User: The target is the ribonuclease VapC from Bifidobacterium.

Target sequence: MNGGADARRYLLDTNVLSEAMKRDCDPHVLDFLQSLDLPQAFISTISVTELLHGIERLPDGKRRRQLEQALEHLLATFGSRILPFDLPASLNCAAMLAMRERNGRPTAFADAQIAATAKANACVVATRNIKDFEGAGVQLVDPWDF

Starting minibinder sequence: MSEEDKAYERARKKFREIAKRVFSKYREELKKRKMTKEERRRLLSKIFNEMVNEIEKILGYFEDLGIDESTFNLLPILVFWEVRDELNKE

The predicted pose of the binder on its target:
């Protein structure tokens, strides 16, 4: 039987996906991404919003249309592994925000939403910003250290 | 379908062809149950690197068609995952 480590579910933070779109993507991030089986890879609707927002800001033209096709492809690839910010995630999010505030380390709302979504779905959060998620009750991995 | 749409679809189709070919070379090794976690990771990295090397040989053709470079980074990862998943289901 493959152990729990082999069955890990990873919620990919927006910065991991954005890095994969860069001309000079960090090779550690690429190694991390290619090491995953597709059923292990998840993204948040928060990340979809952030990616689409970046595309929507581009002028009409060839580049924008190509990025729209790439995003459409990404959405189709992930399918049901695109996780919503739903009621269970909202409950986790409220607790996380309050806890971080009590500890003097308030969290940006989008980061809290991503972490809370991961917690509700038993996902490890893959992110560059480890310290922004510490103490949130979710496991973390930094793909840049892979 | 615009010329840009056709270029993206040609790239996707070609990258999938490359991915399937490279994966088929290592299919039996990927099925071994005794493979350690580290050995599996190294094999997948090898497969991905072969894919990228093959893609780089045709990259100029698609760049001349005006395909954005971010597409060339994201598209290989998506194709790699899709083909790997398809083979796991067979």
């Amino acid at each position: 039987m493959n152990g729990g480590a082999d069955a890990r579910r990873y919620l990919l933070d927006t910065n991991v996906l954005s890095e994969a779109m860069k001309r000079d993507c960090d090779p550690h991030v690429l190694d991390f991404l290619q090491s995953l089986d597709l059923p292990q890879a998840f993204i948040s609707t928060i990340s979809v919003t952030e990616l689409l927002h970046g595309i929507e800001r581009l002028p009409d033209g060839k580049r924008r249309r190509q990025l729209e096709q790439a995003l459409e492809h990404l959405l189709a690839t992930f399918g049901s592994r695109i996780l919503p910010f739903d009621l269970p995630a909202s409950l986790n999010c409220a607790a996380m925000l309050a806890m971080r505030e009590r500890n003097g380390r308030p969290t940006a709302f989008a980061d809290a939403q991503i972490a809370a979504t991961a917690k509700a779905n038993a996902c490890v959060v893959a992110t560059r910003n480890i310290k922004d998620f510490e103490g949130a009750g979710v496991q973390l991995v930094d793909p840049w250290d892979f | 379908m615009s010329e840009e749409d056709k270029a993206y679809e040609r790239a996707r189709k070609k990258f999938r062809e490359i991915a399937k070919r490279v994966f088929s070379k290592y299919r039996e090794e990927l099925k071994k149950r005794k493979m350690t976690k580290e050995e599996r990771r190294r094999l997948l990295s090898k497969i991905f690197n072969e894919m990228v090397n093959e893609i780089e040989k045709i990259l100029g053709y698609f760049e001349d068609l005006g395909i954005d470079e971010s597409t060339f980074n994201l598209l290989p990862i998506l194709v790699f995952w899709e083909v790997r998943d398809e083979l796991n289901k067979e």

Advisor: All structures and effects on binding here are computed, from predicted complexes and assessments of their interfaces, and none is measured.

User: In the binder's first helix, Glu4 rests against target Lys62 and forms a salt bridge with Arg65. How would you characterise the impact of Glu4→Pro on the bound state?

Advisor: The bound state is predicted to be stabilised, and this mutant becomes the reference. Pro4 only grazes target Gln69, but binder Asp5 takes over the Arg65 salt bridge and hydrogen-bonds to target Gln66. Proline is well tolerated at the start of a helix and may settle this end against the target.

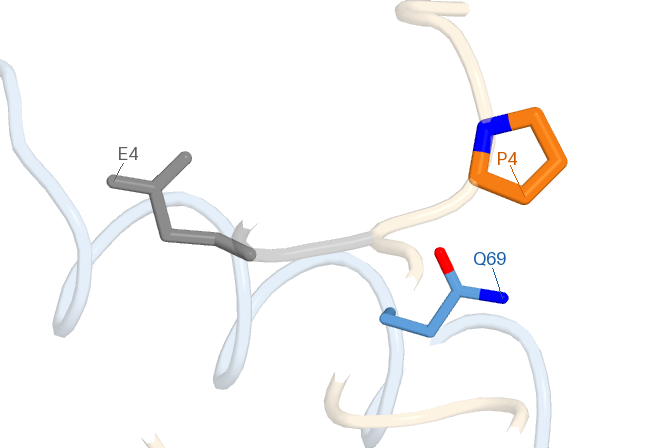
Glu4→Pro near target Gln69, with the old binder laid onto the new pose, the old side chain gray, the new one orange and target residues blue. Only one of the repeated predictions is pictured each time, with dashes for its possible hydrogen bonds; the discussion ignores those that don't recur across predictions.

User: Binder Tyr8, a turn further on, lies against target Gln69, Ala70 and His73 and hydrogen-bonds to the histidine. Would Tyr8→Val be considered an affinity-maturing change?

Advisor: No, predicted affinity erodes sharply. Val8 touches target Gln66 and Gln69 but falls short of Ala70 and His73, and binder Arg12 also loses its hydrogen bond to His73. In this setting, nothing seems to make up for the looser hold on that histidine.

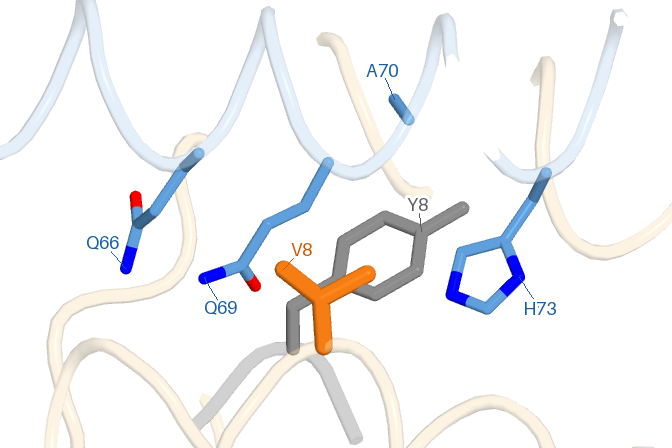
Tyr8→Val with target Gln66, Gln69, Ala70 and His73.

User: Arg12, also in the first helix, leans on target His73 as well as hydrogen-bonding to it. Will Arg12→Phe let the binder engage the target more strongly?

Advisor: No, less strongly in the model. Phe12 still meets His73, but its ring cannot supply the hydrogen bond, and the salt bridge from binder Asp5 to target Arg65 disappears. Those polar losses may account for the decline.

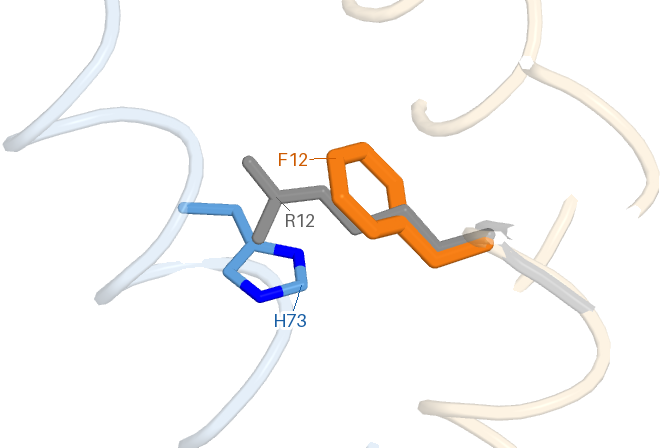
Arg12→Phe beside target His73.

User: In the binder's third helix, Leu78 nestles against target His73, Leu74 and Thr77, while Glu82 hydrogen-bonds to His73 and Thr77. Is binding gained or reduced with Leu78→Phe/Glu82→Gln?

Advisor: Predicted binding is greatly reduced. The complex cannot be modelled reliably, so there are no new contacts to trust. A bulky ring might crowd the leucine's site, or the loss of charge might weaken the hydrogen bonds, but the two effects cannot be separated.

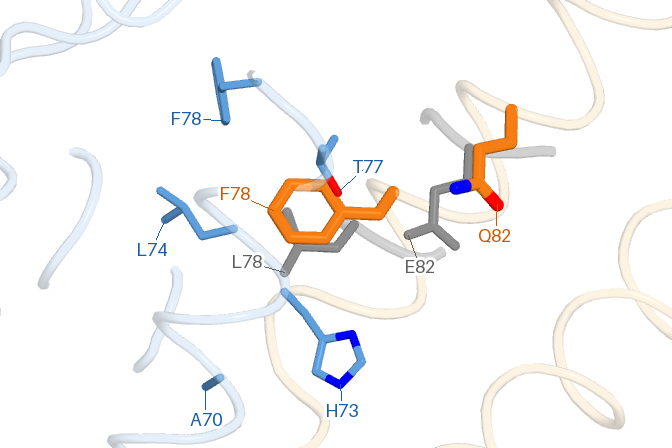
Leu78→Phe/Glu82→Gln with target Ala70, His73, Leu74, Thr77 and Phe78.

User: Binder Thr71, early in the third helix, touches target Gln66, and Arg12 still bonds to target His73. Does Arg12→Phe/Thr71→Ile help or hurt?

Advisor: Neither; the prediction is about level with the reference, which stays. Phe12 again touches His73 without a hydrogen bond, while Ile71 reaches target Leu67 as well as Gln66. Since Arg12→Phe alone is unfavorable, the added hydrophobic contact plausibly offsets its cost.

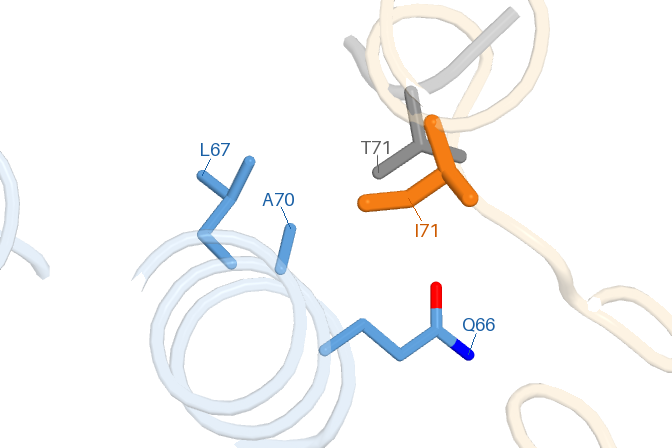
Thr71→Ile with target Gln66, Leu67 and Ala70.

User: Glu9 in the binder's first helix hydrogen-bonds to target Gln69. What does Glu9→Asn do to the bound state?

Advisor: It is predicted to destabilise it. Asn9 scarcely reaches Gln69, and binder Asp5 loses its polar links to target Arg65 and Gln66. Asparagine is shorter and less suited to helices, so it probably holds this stretch less well.

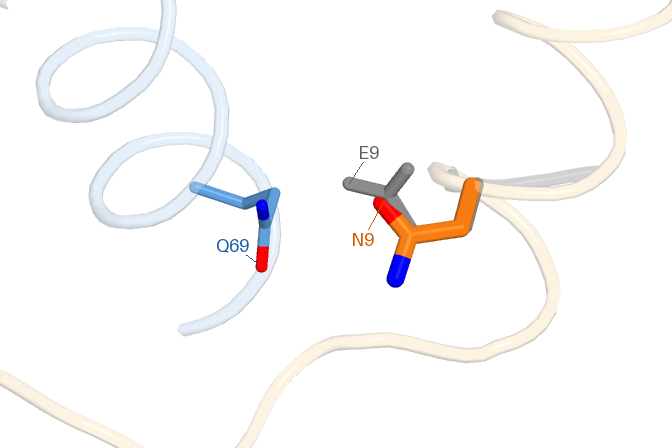
Glu9→Asn beside target Gln69.

User: Nearby, binder Ala7 just brushes target Gln66. Would Ala7→Met mature affinity?

Advisor: No, it erodes computed affinity. Met7 finds no lasting partner, while binder Glu9 loses its bond to target Gln69 and the third helix loses contact with target Ala20 and Leu30. The contacts do not show why a swap here has those effects.

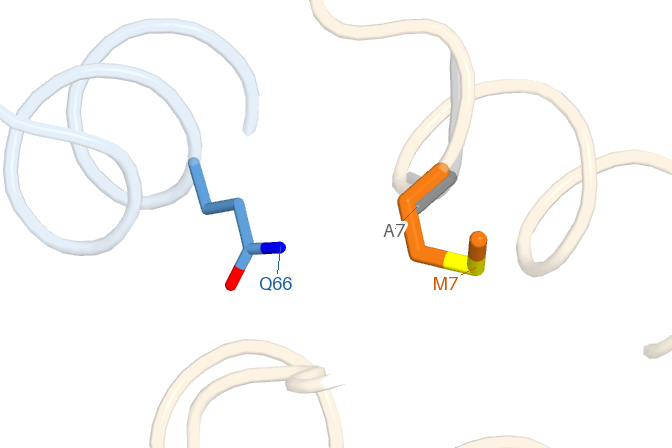
Ala7→Met near target Gln66.

User: Binder Arg12 bonds to target His73, and binder Leu78 sits against target His73, Leu74 and Thr77. Will Arg12→Lys/Leu78→Met give stronger engagement?

Advisor: No, the modelled engagement is far weaker. Lys12 touches His73 without bonding to it, and Met78 keeps His73 and Leu74 but lets go of Thr77. Both mutants that replace Leu78 fare very badly, which suggests its branched shape matters, although each carries another swap that could be responsible.

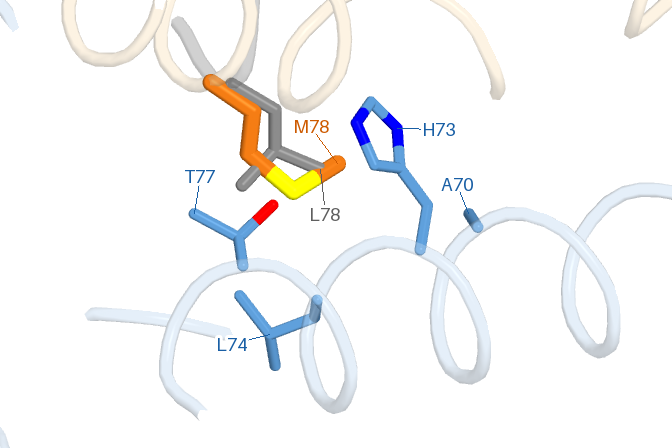
Leu78→Met with target Ala70, His73, Leu74 and Thr77.

User: Along the binder's third helix, Glu69 forms a salt bridge with target Arg23 and Ser70 touches target Leu67. Binder Arg84 pairs with target Asp37 and hydrogen-bonds to the backbone of Gln34 and Leu36. Is binding gained or reduced with Glu69→Asp/Ser70→Ala/Arg84→Lys?

Advisor: Gained, according to the prediction, and all three swaps enter the reference. Asp69 and Lys84 keep the charges and polar links of their predecessors. Ala70 now lies against target Met21, and binder Asn73 also touches that methionine and bonds to its backbone. A snugger fit around this hydrophobic residue may be the reason, but no single swap can be credited.

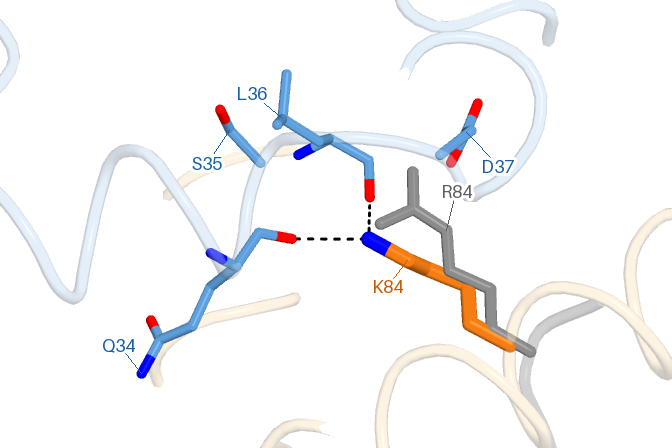
Arg84→Lys with target Gln34, Ser35, Leu36 and Asp37.

User: Asp68, in the binder loop before the third helix, pairs with target Arg63 and makes a backbone hydrogen bond with Gln66. Binder Lys84 holds target Gln34, Leu36 and Asp37, and binder Asp85 touches target Leu38. Does Asp68→Glu/Lys84→Ile/Asp85→Tyr help or hurt?

Advisor: It hurts predicted binding badly. Glu68 keeps the backbone bond and lies along target Lys62, Arg63 and Gln66, but the salt bridge is gone. Neither Ile84 nor Tyr85 makes steady contact. Loosening both ends of the helix at once may be too much, though the share of each swap is unknown.

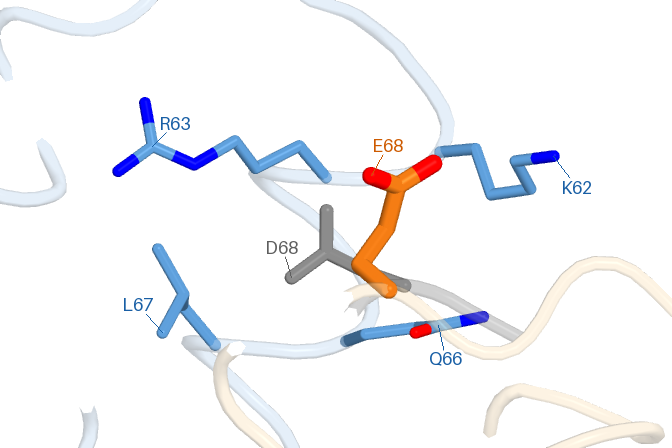
Asp68→Glu with target Lys62, Arg63, Gln66 and Leu67.

User: Back in the first helix, binder Asp5 touches target Gln66 and has a backbone hydrogen bond with Gln69, while binder Tyr8 covers target Gln69, Ala70 and His73. How does Asp5→Ala/Tyr8→Val affect the bound state?

Advisor: The model has it stabilised, and both swaps join the reference. Ala5 sits against Gln69, and Val8 against Gln66 and Gln69. Binder Pro4 gains contact with target Arg65, and binder Glu9 now hydrogen-bonds to His73.

Tyr8→Val alone was very costly earlier, so its effect depends on context. Two small side chains may let the helix reseat, with Glu9 supplying the bond that tyrosine gave up. The third helix has also changed since then, so Ala5 may not be the whole explanation.

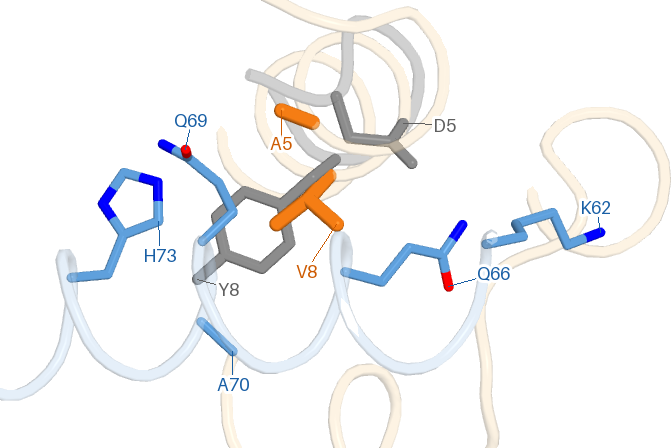
Asp5→Ala/Tyr8→Val with target Lys62, Gln66, Gln69, Ala70 and His73.

User: In the binder's second helix, Leu44 skims target Gln34 and Ser35, and Phe48 rests on target Leu30 and Gln34. Is Leu44→Ala/Phe48→Tyr affinity-maturing?

Advisor: No, predicted affinity stays flat and the reference is kept. Ala44 touches Gln34, and Tyr48 has the same partners as phenylalanine. The leucine's bulk probably adds little at this edge.

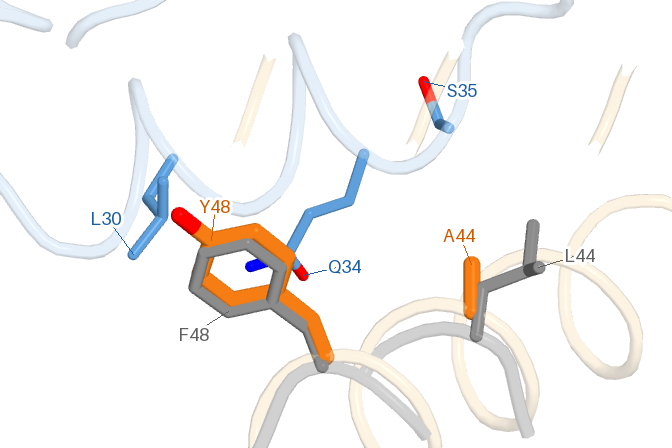
Leu44→Ala/Phe48→Tyr with target Leu30, Gln34 and Ser35.

User: Arg21 in the binder's first helix has no regular partner on the target, whereas Phe48 has Leu30 and Gln34. Will Arg21→Lys/Phe48→Tyr make the binder engage more strongly?

Advisor: No, it is expected to engage about as strongly, so neither swap is kept. Lys21 remains off the interface and Tyr48 keeps both partners. Each swap conserves the side chain's character, which likely explains the lack of effect.

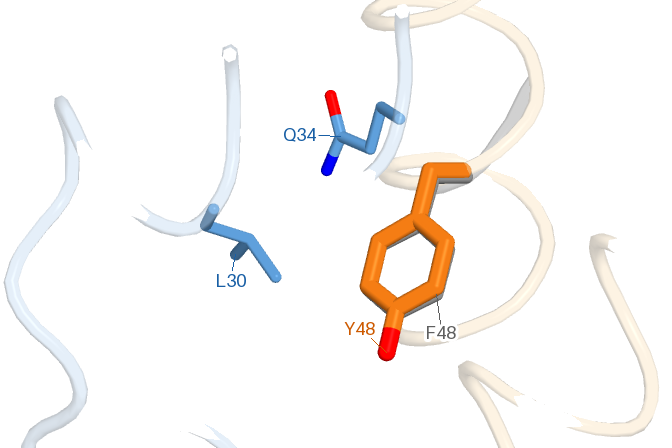
Phe48→Tyr with target Leu30 and Gln34.

User: Binder Val8 fits against target Gln66 and Gln69. Is binding gained or reduced with Val8→Arg?

Advisor: Reduced, in the prediction. Arg8 still touches Gln69 and forms a salt bridge with target Glu72. However, binder Pro4 leaves target Lys62 and Arg65, and binder Ala5 leaves Gln69. The long side chain appears to shift the start of the helix, costing more than the charge pair returns.

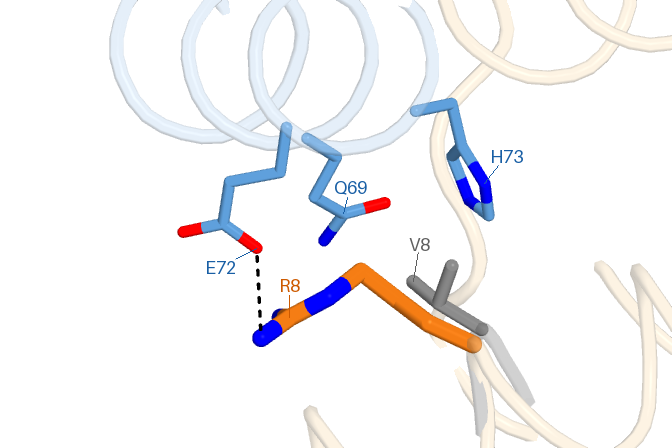
Val8→Arg with target Gln69, Glu72 and His73, the old binder laid onto the new pose.

User: With binder Phe48 lying on target Leu30 and Gln34, does Phe48→Tyr by itself help or hurt?

Advisor: Neither, as modelled, and phenylalanine stays. Tyr48 makes the same contacts, so the ring seems to do the work, with the hydroxyl adding nothing evident.

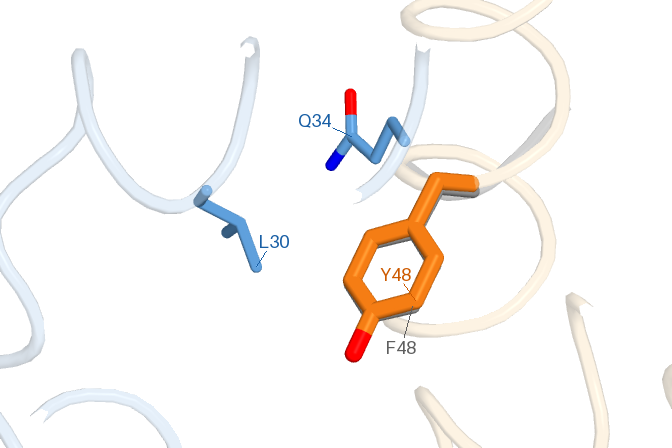
Phe48→Tyr alone, beside target Leu30 and Gln34.

User: Binder Lys84 has its salt bridge to target Asp37 and its bonds to the backbone of Gln34 and Leu36. How would you characterise the bound state after Lys84→Gly?

Advisor: It is predicted to be essentially unaltered, and lysine is retained. Gly84 makes no steady contact, but binder Trp81 now bonds to the backbone of target Leu36, and binder Ser45 to target Gln34, which may compensate. Losing the lysine's contacts is therefore unlikely to explain, by itself, the large drop with Asp68→Glu/Lys84→Ile/Asp85→Tyr.

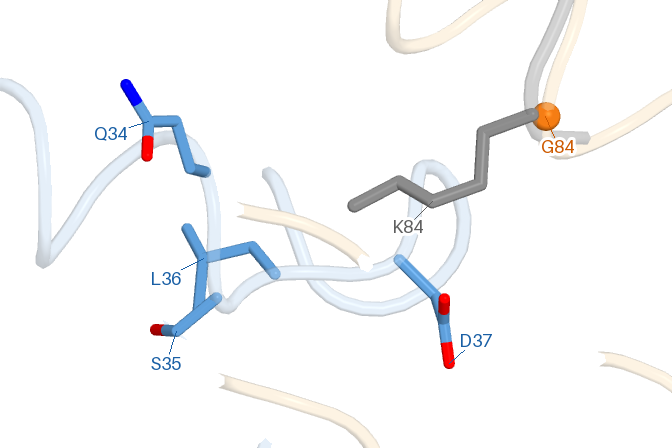
Lys84→Gly with target Gln34, Ser35, Leu36 and Asp37.

User: Which design comes out best overall?

Advisor: The one carrying Glu4→Pro/Asp5→Ala/Tyr8→Val/Glu69→Asp/Ser70→Ala/Arg84→Lys. Its interface is modelled with confidence, and it is predicted to bind far better than the starting design.

Final sequence: MSEPAKAVERARKKFREIAKRVFSKYREELKKRKMTKEERRRLLSKIFNEMVNEIEKILGYFEDLGIDDATFNLLPILVFWEVKDELNKE

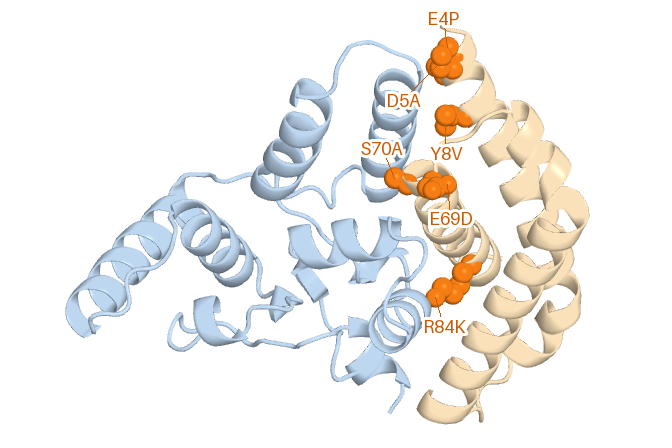
The whole final complex, with the target pale blue, the binder pale orange and side chains that differ from the start as orange spheres.

User: What does this target want from a binder?

Advisor: The predictions favor a hydrophobic face on the binder's third helix. Binder Ala70 and Leu74 cover target Met21, Ile77 meets target Ala20 and Leu30, Leu78 fits target His73, Leu74 and Thr77, and Trp81 lies against target Leu33, Leu38 and Phe78. Polar side chains flank this face, with binder Asn73 bonding to the backbone of target Met21 and binder Glu82 to target Thr77. Much of this rests on modelled contacts, since binder positions 73, 74, 77 and 81 are never varied.

On the first helix, they favor compact Pro4, Ala5 and Val8 together against the target stretch from Lys62 to Gln69, followed by Glu9 and Arg12, which are long enough to hydrogen-bond to target His73. Binder position 48 accepts either phenylalanine or tyrosine, and positions 21, 44 and 84 appear tolerant.

They weigh against methionine at binder position 7, arginine at 8, asparagine at 9, phenylalanine at 12 on its own, and trimming Tyr8 with nothing to replace its hold on target His73. Replacing binder Leu78, or altering Asp68 and Asp85, also looks risky, though that evidence comes only from combined swaps.